# Reshaping a minibinder for an archaeal DUF4258 protein

The binder covers a surface where helices meet β-strands on its target, a DUF4258 domain-containing protein from Archaea. This patch mixes aromatic and aliphatic side chains with polar and charged ones.

Target sequence: MNIRLSQETPKGKYLEVDCENQLVQIIFTWHSLDAIEDYEMTLENILNYLLYPEEVVKGHANRYIAHRRLNHHLARVVYEYDGRNVIVITFYISYVNRYFREGKYEDKILS

Starting minibinder, 80 residues: MTIREYILAAYEEAKSLDSEKEISEYIREAAHILYEYVTSNPGDYSKEEAEARGYELYKAMKKLIYIDDDSALIELLRLV

Co-folded model of the target and the binder:
């Protein structure tokens, strides 16, 4: 995956990412960027979890949560759609035994 | 469970933990869960108002990491 464009906007950081012969438009809200910093992770770490999850579960309302296992911990990337844009709402770390299901995909960002 | 009830339950759970590391990890996770809930359940707030409110609550919730007195909790509860 390759970040083709990165711009700051009023909503947060806008990215265009080339991945799997697809162009993905992503906005990281300012809150989600704070979350990444809080966990001392990188934007590229979260992009990897978002685009290559081991499962995706439904969250509240129109949201989805991408899961990636980090040993016995679980990365949870909360996102929603605004048109073509994938909006990363927040990110946090929890535990595999609490939220990890059966590796099913309620949504796929990459087709 | 109401936002107020969630905050009180999370505070009591954090007080039961043995180390500053465990407390900070728990509160951090709880703050993000609170943010996600508030922004996805706006009620009478607009989407923009719910976002601003969620961010305000998230910041106030993180202050509970320093649970050596109730001042941060009292401040947080006044917001809900």
């Amino acid at each position: 995956m390759n970040i083709r464009l990165s711009q700051e906007t009023p909503k947060g950081k806008y990215l265009e990412v080339d991945c799997e012969n697809q162009l993905v438009q992503i906005i990281f809200t300012w809150h989600s960027l704070d979350a990444i910093e809080d966990y001392e992770m990188t934007l590229e770490n979260i992009l990897n979890y978002l685009l290559y999850p081991e499962e995706v579960v439904k969250g509240h309302a129109n949201r989805y949560i991408a899961h990636r296992r980090l040993n016995h911990h679980l990365a949870r990337v909360v996102y929603e759609y605004d048109g073509r844009n994938v909006i990363v709402i927040t990110f946090y770390i929890s535990y595999v035994n609490r939220y990890f299901r059966e590796g099913k995909y309620e949504d796929k960002i990459l087709s | 469970m109401t936002i107020r009830e969630y905050i009180l339950a999370a505070y009591e759970e954090a007080k039961s933990l043995d180390s500053e590391k465990e407390i900070s990890e728990y509160i951090r996770e709880a703050a993000h869960i609170l943010y996600e809930y508030v922004t996805s359940n706006p009620g009478d707030y607009s989407k923009e108002e719910a976002e601003a409110r969620g961010y305000e609550l998230y910041k106030a919730m993180k202050k509970l990491i320093y649970i050596d007195d109730d001042s941060a909790l009292i401040e947080l509860l006044r917001l809900v």

The target's helices supply residues such as His31, Asp38, Tyr39 and Arg98, and its strands supply Arg63, Ile89, Thr90 and Tyr92. The binder meets them with its second and third helices. All structures and binding effects are evaluated in silico with a model, not measured. Each trial modifies the running best, initially the starting design, and is compared with it.

## Trial 1: Arg28 to His, Glu36 to Asp

What happens when two side chains on the binder's second helix are shortened?

Result: Arg28 to His with Glu36 to Asp is predicted to be strongly beneficial and becomes the running best. Position 28 shifts its packing from target Tyr39 to Asp38. Asp36 gives up target His60 but keeps the salt bridge and backbone hydrogen bond with Arg63 and the contact with Val78. The shorter acid may hold that charge pair with less flexibility, though neither change can be credited alone.

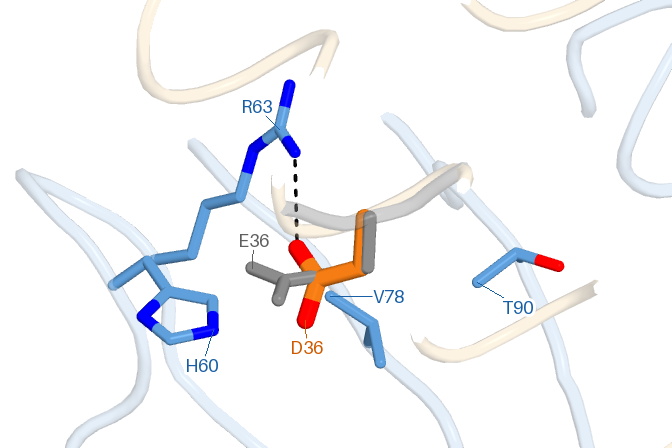
Glu36 to Asp, with the old side chain gray, the new one orange, and target His60, Arg63, Val78 and Thr90 blue. The close-ups each come from a single predicted structure, whose polar contacts are dashed; the text follows the consensus of the predictions, so the two can differ.

## Trial 2: Asp36 to Gln, Tyr58 to Asn

How do neutral amides fare in place of an acid and an aromatic ring?

Result: Asp36 to Gln with Tyr58 to Asn scores far below the running best and is dropped. The model finds no reliable binding arrangement. Losing the charge that pairs with target Arg63 could be responsible, as could losing Tyr58, which lies against target His31 and hydrogen-bonds to Asp38.

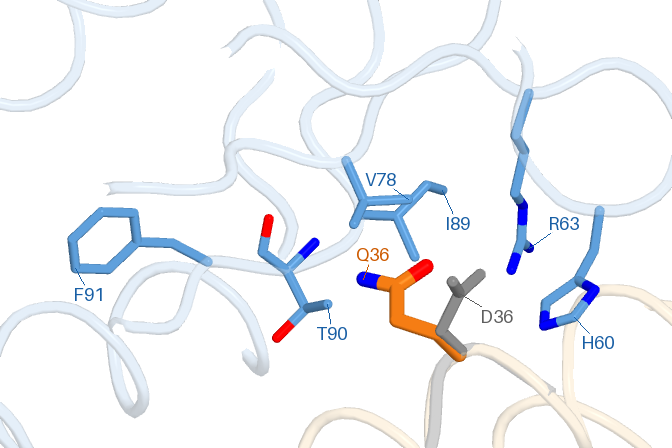
Asp36 to Gln, overlaid on the earlier pose, with target His60, Arg63 and Val78.

## Trial 3: His32 to Asn

What does a smaller polar residue do in the middle of the interface?

Result: His32 to Asn is favored by the calculation and is carried forward. Asn32 retains hydrogen bonds to target His31 and Thr90 and packing against Tyr92, while letting go of Ala35, Asp38 and Tyr39. Elsewhere, binder His28 gains target Tyr39, binder Tyr55 settles against target His31 and Asp34, and binder Tyr37 leaves target His60. The compact amide may preserve the useful bonds while letting its neighbors move closer.

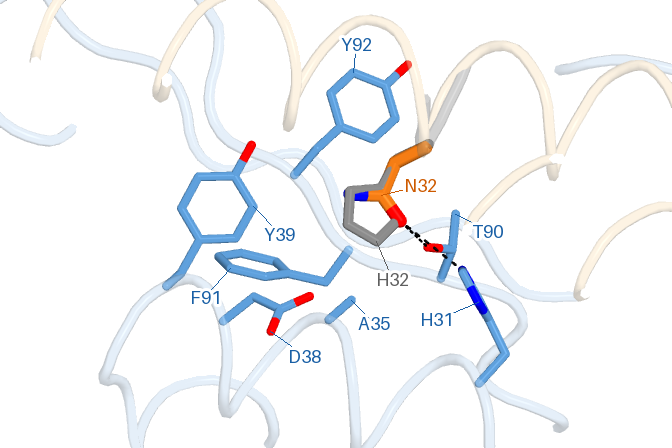
His32 to Asn among target His31, Tyr39, Thr90 and Tyr92.

## Trial 4: Asn32 to Gln, Asp36 to Trp

What follows from enlarging binder positions 32 and 36?

Result: Predicted affinity is much lower for Asn32 to Gln with Asp36 to Trp, so neither is kept. The binder's placement becomes uncertain. Glutamine may overreach target His31 and Thr90, while tryptophan brings bulk and no negative charge to Arg63.

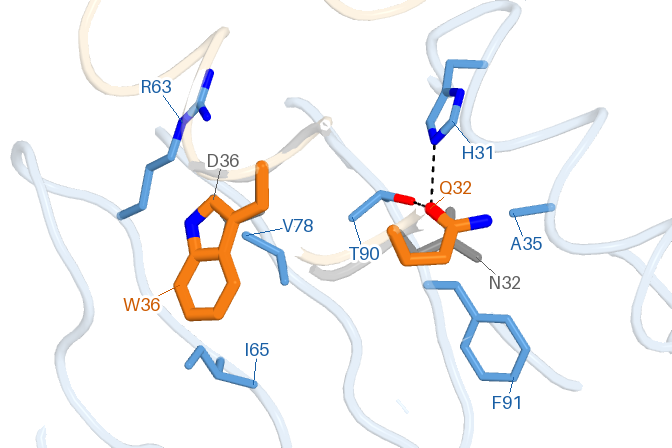
Asp36 to Trp and Asn32 to Gln, with target His31, Arg63, Val78 and Thr90.

## Trial 5: Asn32 to Asp, Thr39 to Glu

How does the interface respond to added negative charge?

Result: Asn32 to Asp with Thr39 to Glu is strongly disfavored and set aside, with no dependable complex to inspect. Aspartate matches asparagine in size but lacks its hydrogen-bond donor, which may matter beside target His31 and Thr90. Glutamate also replaces the short threonine that bonds to target Arg63, so the cause is unresolved.

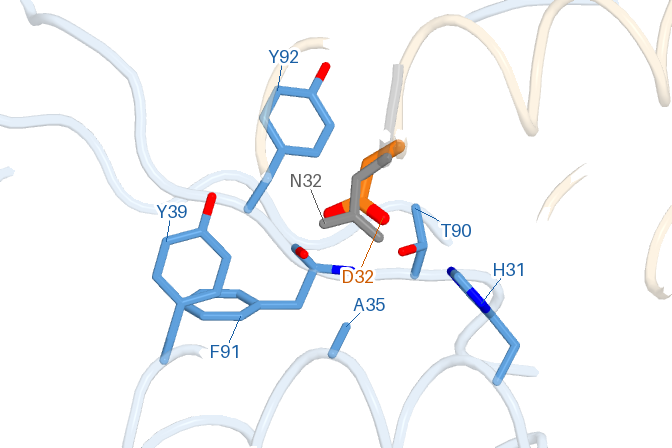
Asn32 to Asp, overlaid on the earlier pose, with target His31, Thr90 and Tyr92.

## Trial 6: Glu29 to Phe, Lys47 to Leu

What if hydrophobic side chains replace two charged ones?

Result: Glu29 to Phe with Lys47 to Leu is predicted to be deleterious and is not adopted. Phe29 keeps the backbone hydrogen bond to target Tyr39 and rests against Tyr92, Ser94, Arg98 and Tyr99, but forfeits the Ser94 hydrogen bond and Arg98 salt bridge. Leu47 loses the salt bridge to target Glu80 and finds no lasting partner. The extra packing apparently cannot repay these polar losses.

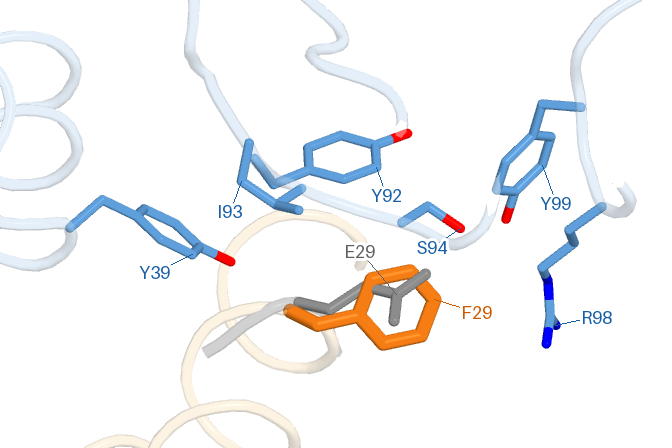
Glu29 to Phe beside target Tyr92, Ser94, Arg98 and Tyr99.

## Trial 7: Glu49 to Gln

What is the effect of removing a charge from the binder's third helix?

Result: Glu49 to Gln is predicted to be roughly neutral, and the running best stands. Neither side chain touches the target consistently, which probably explains the indifference. Binder Tyr55 stops packing against target Asp34 at no evident cost.

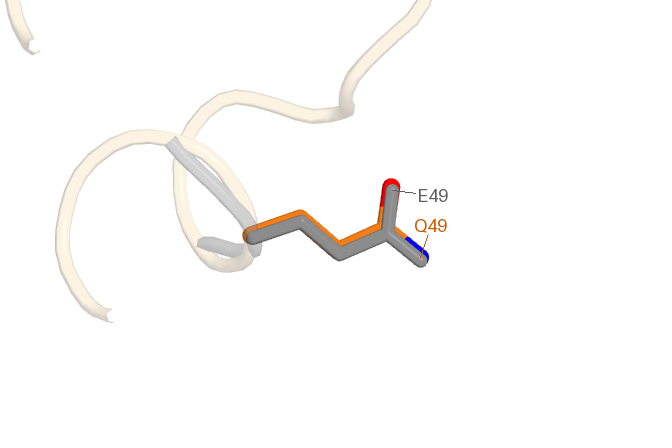
Glu49 to Gln, with no target residue near enough to draw.

## Trial 8: Glu29 to Ser, Asn32 to Gln

What comes of shortening binder position 29 while lengthening 32?

Result: Glu29 to Ser with Asn32 to Gln scores far below the running best and is discarded. No convincing pose emerges. Serine cannot form the salt bridge to target Arg98, and glutamine may again be too long for His31 and Thr90, although it has not been tested alone.

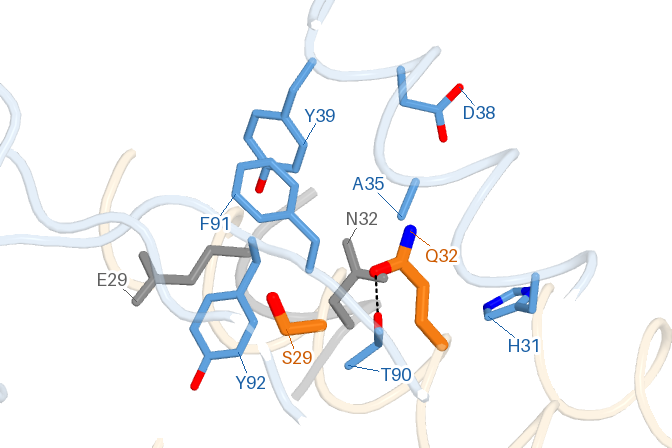
Asn32 to Gln and Glu29 to Ser, with target His31, Tyr39, Thr90 and Tyr92.

## Trial 9: Tyr35 to Leu

How does an aliphatic side chain compare with a ring at binder position 35?

Result: Tyr35 to Leu sharply lowers predicted affinity and is rejected. Tyrosine lies against target His31 and Ile89, and with leucine the model cannot place the binder reliably. Hydrophobicity alone seems insufficient, suggesting that the ring's reach or flat face matters.

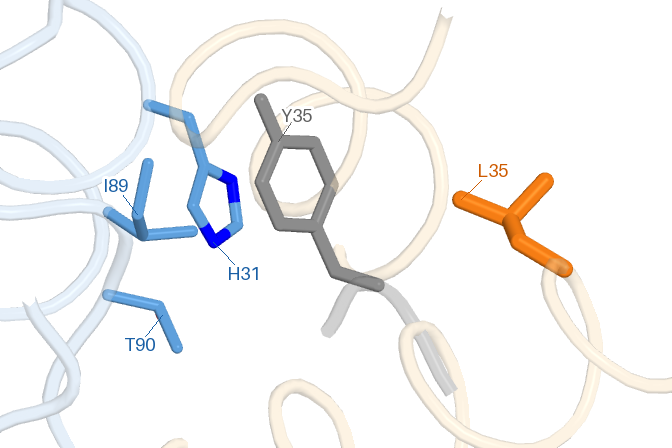
Tyr35 to Leu, overlaid on the earlier pose, with target His31, Ile89 and Thr90.

## Trial 10: His28 to Phe, Tyr35 to Glu

What do a nonpolar ring at binder position 28 and an acid at 35 do together?

Result: The calculation strongly disfavors His28 to Phe with Tyr35 to Glu, and both are dropped. The binding mode is unresolved. Glutamate is probably a poor substitute for a ring beside target Ile89, and phenylalanine removes histidine's polarity next to target Asp38 and Tyr39.

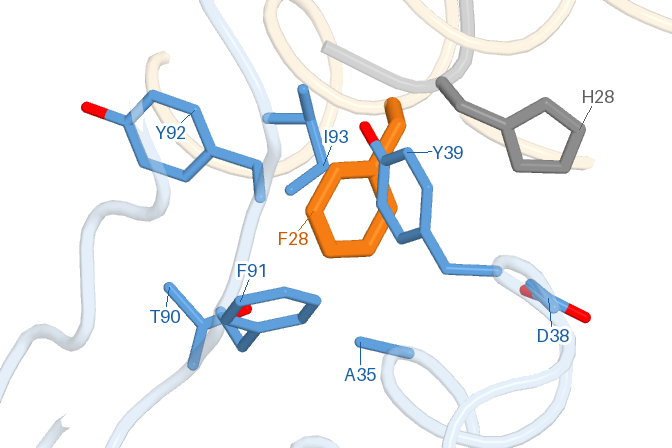
His28 to Phe, overlaid on the earlier pose, with target Ala35, Asp38 and Tyr39.

## Trial 11: Glu29 to Asp, Tyr35 to Ile

How does a shorter acid fare alongside a branched hydrophobic residue?

Result: Glu29 to Asp with Tyr35 to Ile is predicted to be highly deleterious and is not kept. There is no trustworthy pose. Loss of the ring could suffice, as with leucine, but aspartate may also fall short of target Ser94 and Arg98.

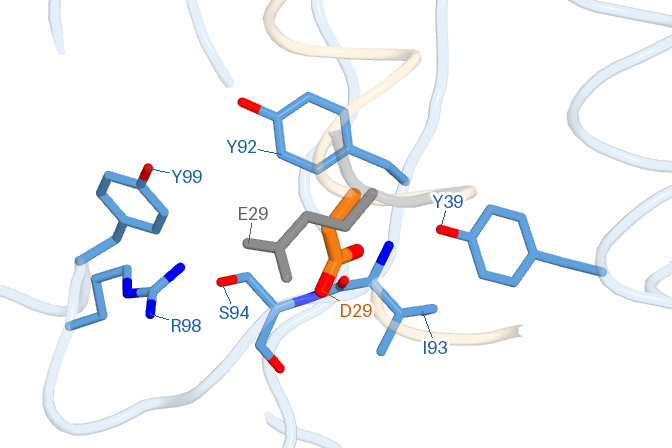
Glu29 to Asp, overlaid on the earlier pose, with target Tyr92, Ser94 and Arg98.

## Trial 12: Glu29 to Lys

What does reversing the charge at binder position 29 do?

Result: With Glu29 to Lys, predicted affinity is far lower, so glutamate stays. The model no longer settles on a complex. Because the variant with uncharged Phe29 still docks, repulsion from target Arg98 is a plausible cost beyond the missing salt bridge.

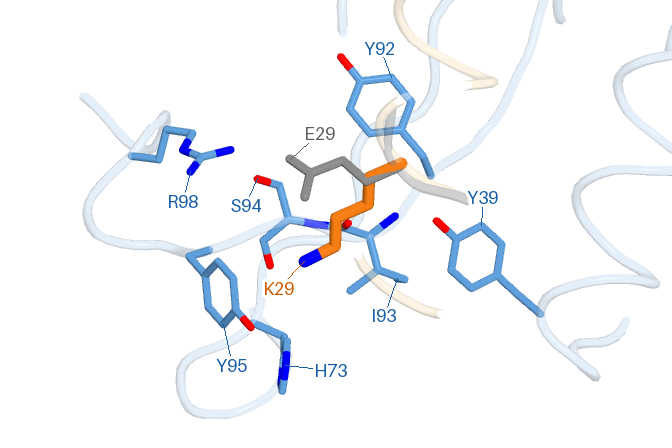
Glu29 to Lys, overlaid on the earlier pose, with target Tyr92, Ser94 and Arg98.

## Trial 13: Ile33 to Gln

What if binder position 33 becomes polar?

Result: Ile33 to Gln scores about level with the running best and is not carried forward. Glutamine maintains the packing against target Tyr92 and adds a hydrogen bond to Tyr99, while binder Tyr55 loses its packing with target Asp34. The new bond may merely offset the cost of taking an amide away from water.

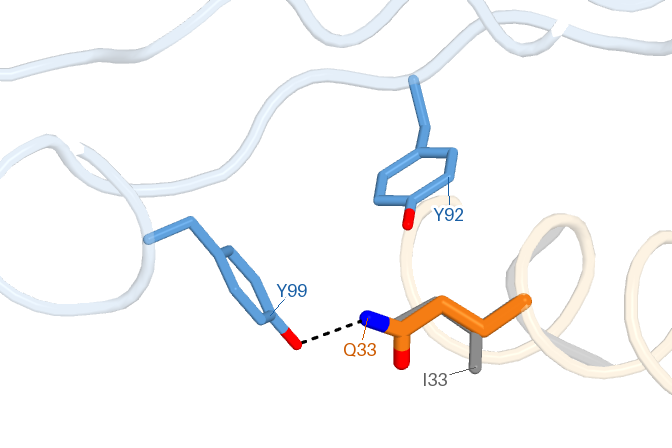
Ile33 to Gln beside target Tyr92 and Tyr99.

## Trial 14: Thr39 to Glu, Tyr55 to Leu

What happens when two hydroxyl-bearing residues are replaced?

Result: Thr39 to Glu with Tyr55 to Leu is heavily disfavored, leaving the running best unchanged. Thr39 hydrogen-bonds to target Arg63, while Tyr55 touches target His31 and bonds to Asp34. The variant has no reliable pose, so contacts cannot show which replacement matters.

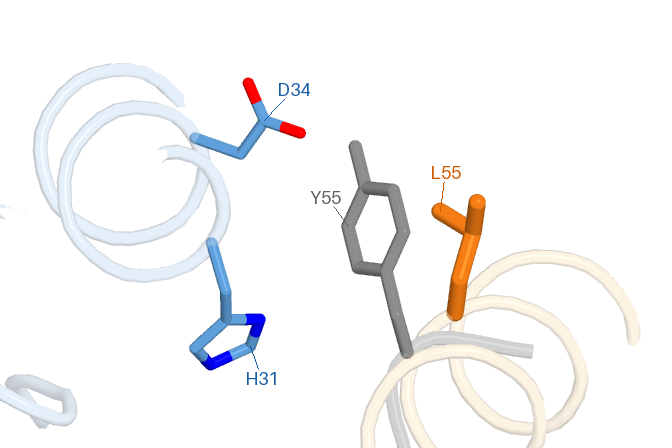
Tyr55 to Leu, overlaid on the earlier pose, with target His31 and Asp34.

## Trial 15: Glu25 to Leu, Tyr58 to His

How does a hydrophobic residue at binder position 25 combine with a smaller ring at 58?

Result: Predicted affinity is higher for Glu25 to Leu with Tyr58 to His, and both join the running best. Where Glu25 only grazes target Tyr39 and Tyr95, leucine nestles against His73 and Ile93. His58 still meets target His31 but lacks the hydrogen bond to Asp38, and binder Tyr55 disengages from target His31 and Asp34. The new nonpolar packing plausibly outweighs those losses, though the changes are not tested separately.

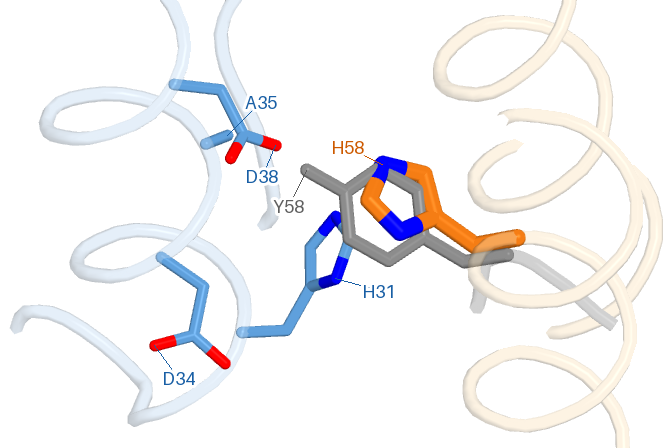
Tyr58 to His near target His31, Asp34, Ala35 and Asp38.

## Trial 16: Leu25 to Phe, Asp36 to Leu

What does more hydrophobic surface on the binder's second helix bring?

Result: Leu25 to Phe with Asp36 to Leu scores below the running best and is not retained. Phe25 extends its packing to target Ser94 and Tyr95. Leu36 touches target Val78 and Thr90 but loses the salt bridge and backbone hydrogen bond with Arg63, to which binder Ser40 now hydrogen-bonds. Binder Tyr35 and Tyr55 gain packing, while Glu29 loses its backbone bond to target Tyr39. Broader contact seemingly fails to replace the charge pair.

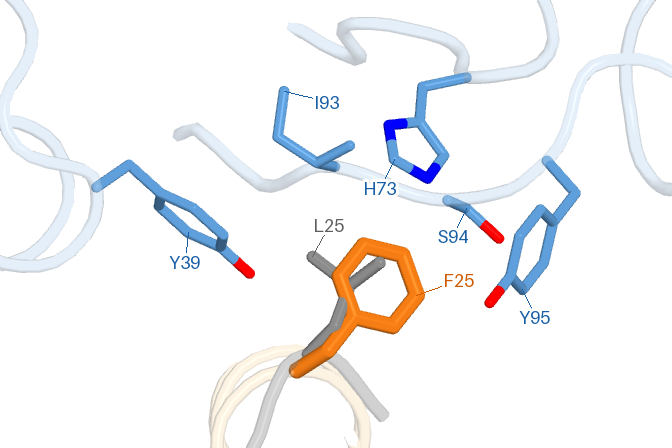
Leu25 to Phe beside target His73, Ile93, Ser94 and Tyr95.

## The final design

The overall best comes from trial 15 and scores far above the start. It carries Glu25 to Leu, Arg28 to His, His32 to Asn, Glu36 to Asp and Tyr58 to His, and its interface is predicted with confidence.

Final sequence: MTIREYILAAYEEAKSLDSEKEISLYIHEAANILYDYVTSNPGDYSKEEAEARGYELHKAMKKLIYIDDDSALIELLRLV

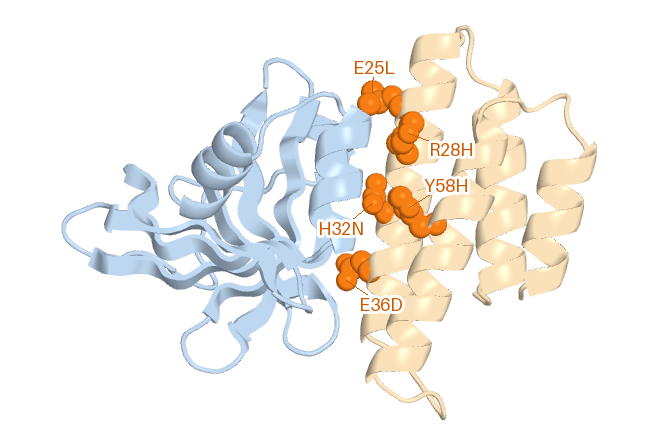
The final complex, with the target pale blue, the binder pale orange and side chains that differ from the start as orange spheres.

## What does this target want from a binder?

The predictions favor an interface carried mainly by the second helix. Single changes give the clearest evidence: glutamate at 29 facing target Ser94 and Arg98, a compact amide at 32 bonding to His31 and Thr90, and tyrosine at 35 against His31 and Ile89. Paired changes suggest a short acid at 36 for target Arg63, leucine at 25 for His73 and Ile93, and histidines at 28 and 58. Binder positions 33 and 49 tolerate glutamine.

The predictions disfavor a positive charge at 29 and loss of the ring at 35. With less certainty, they argue against glutamine or aspartate at 32, an uncharged residue at 36, and glutamate at 39. Added hydrophobic packing appears to suit a loosely engaged position better than one that already holds a salt bridge.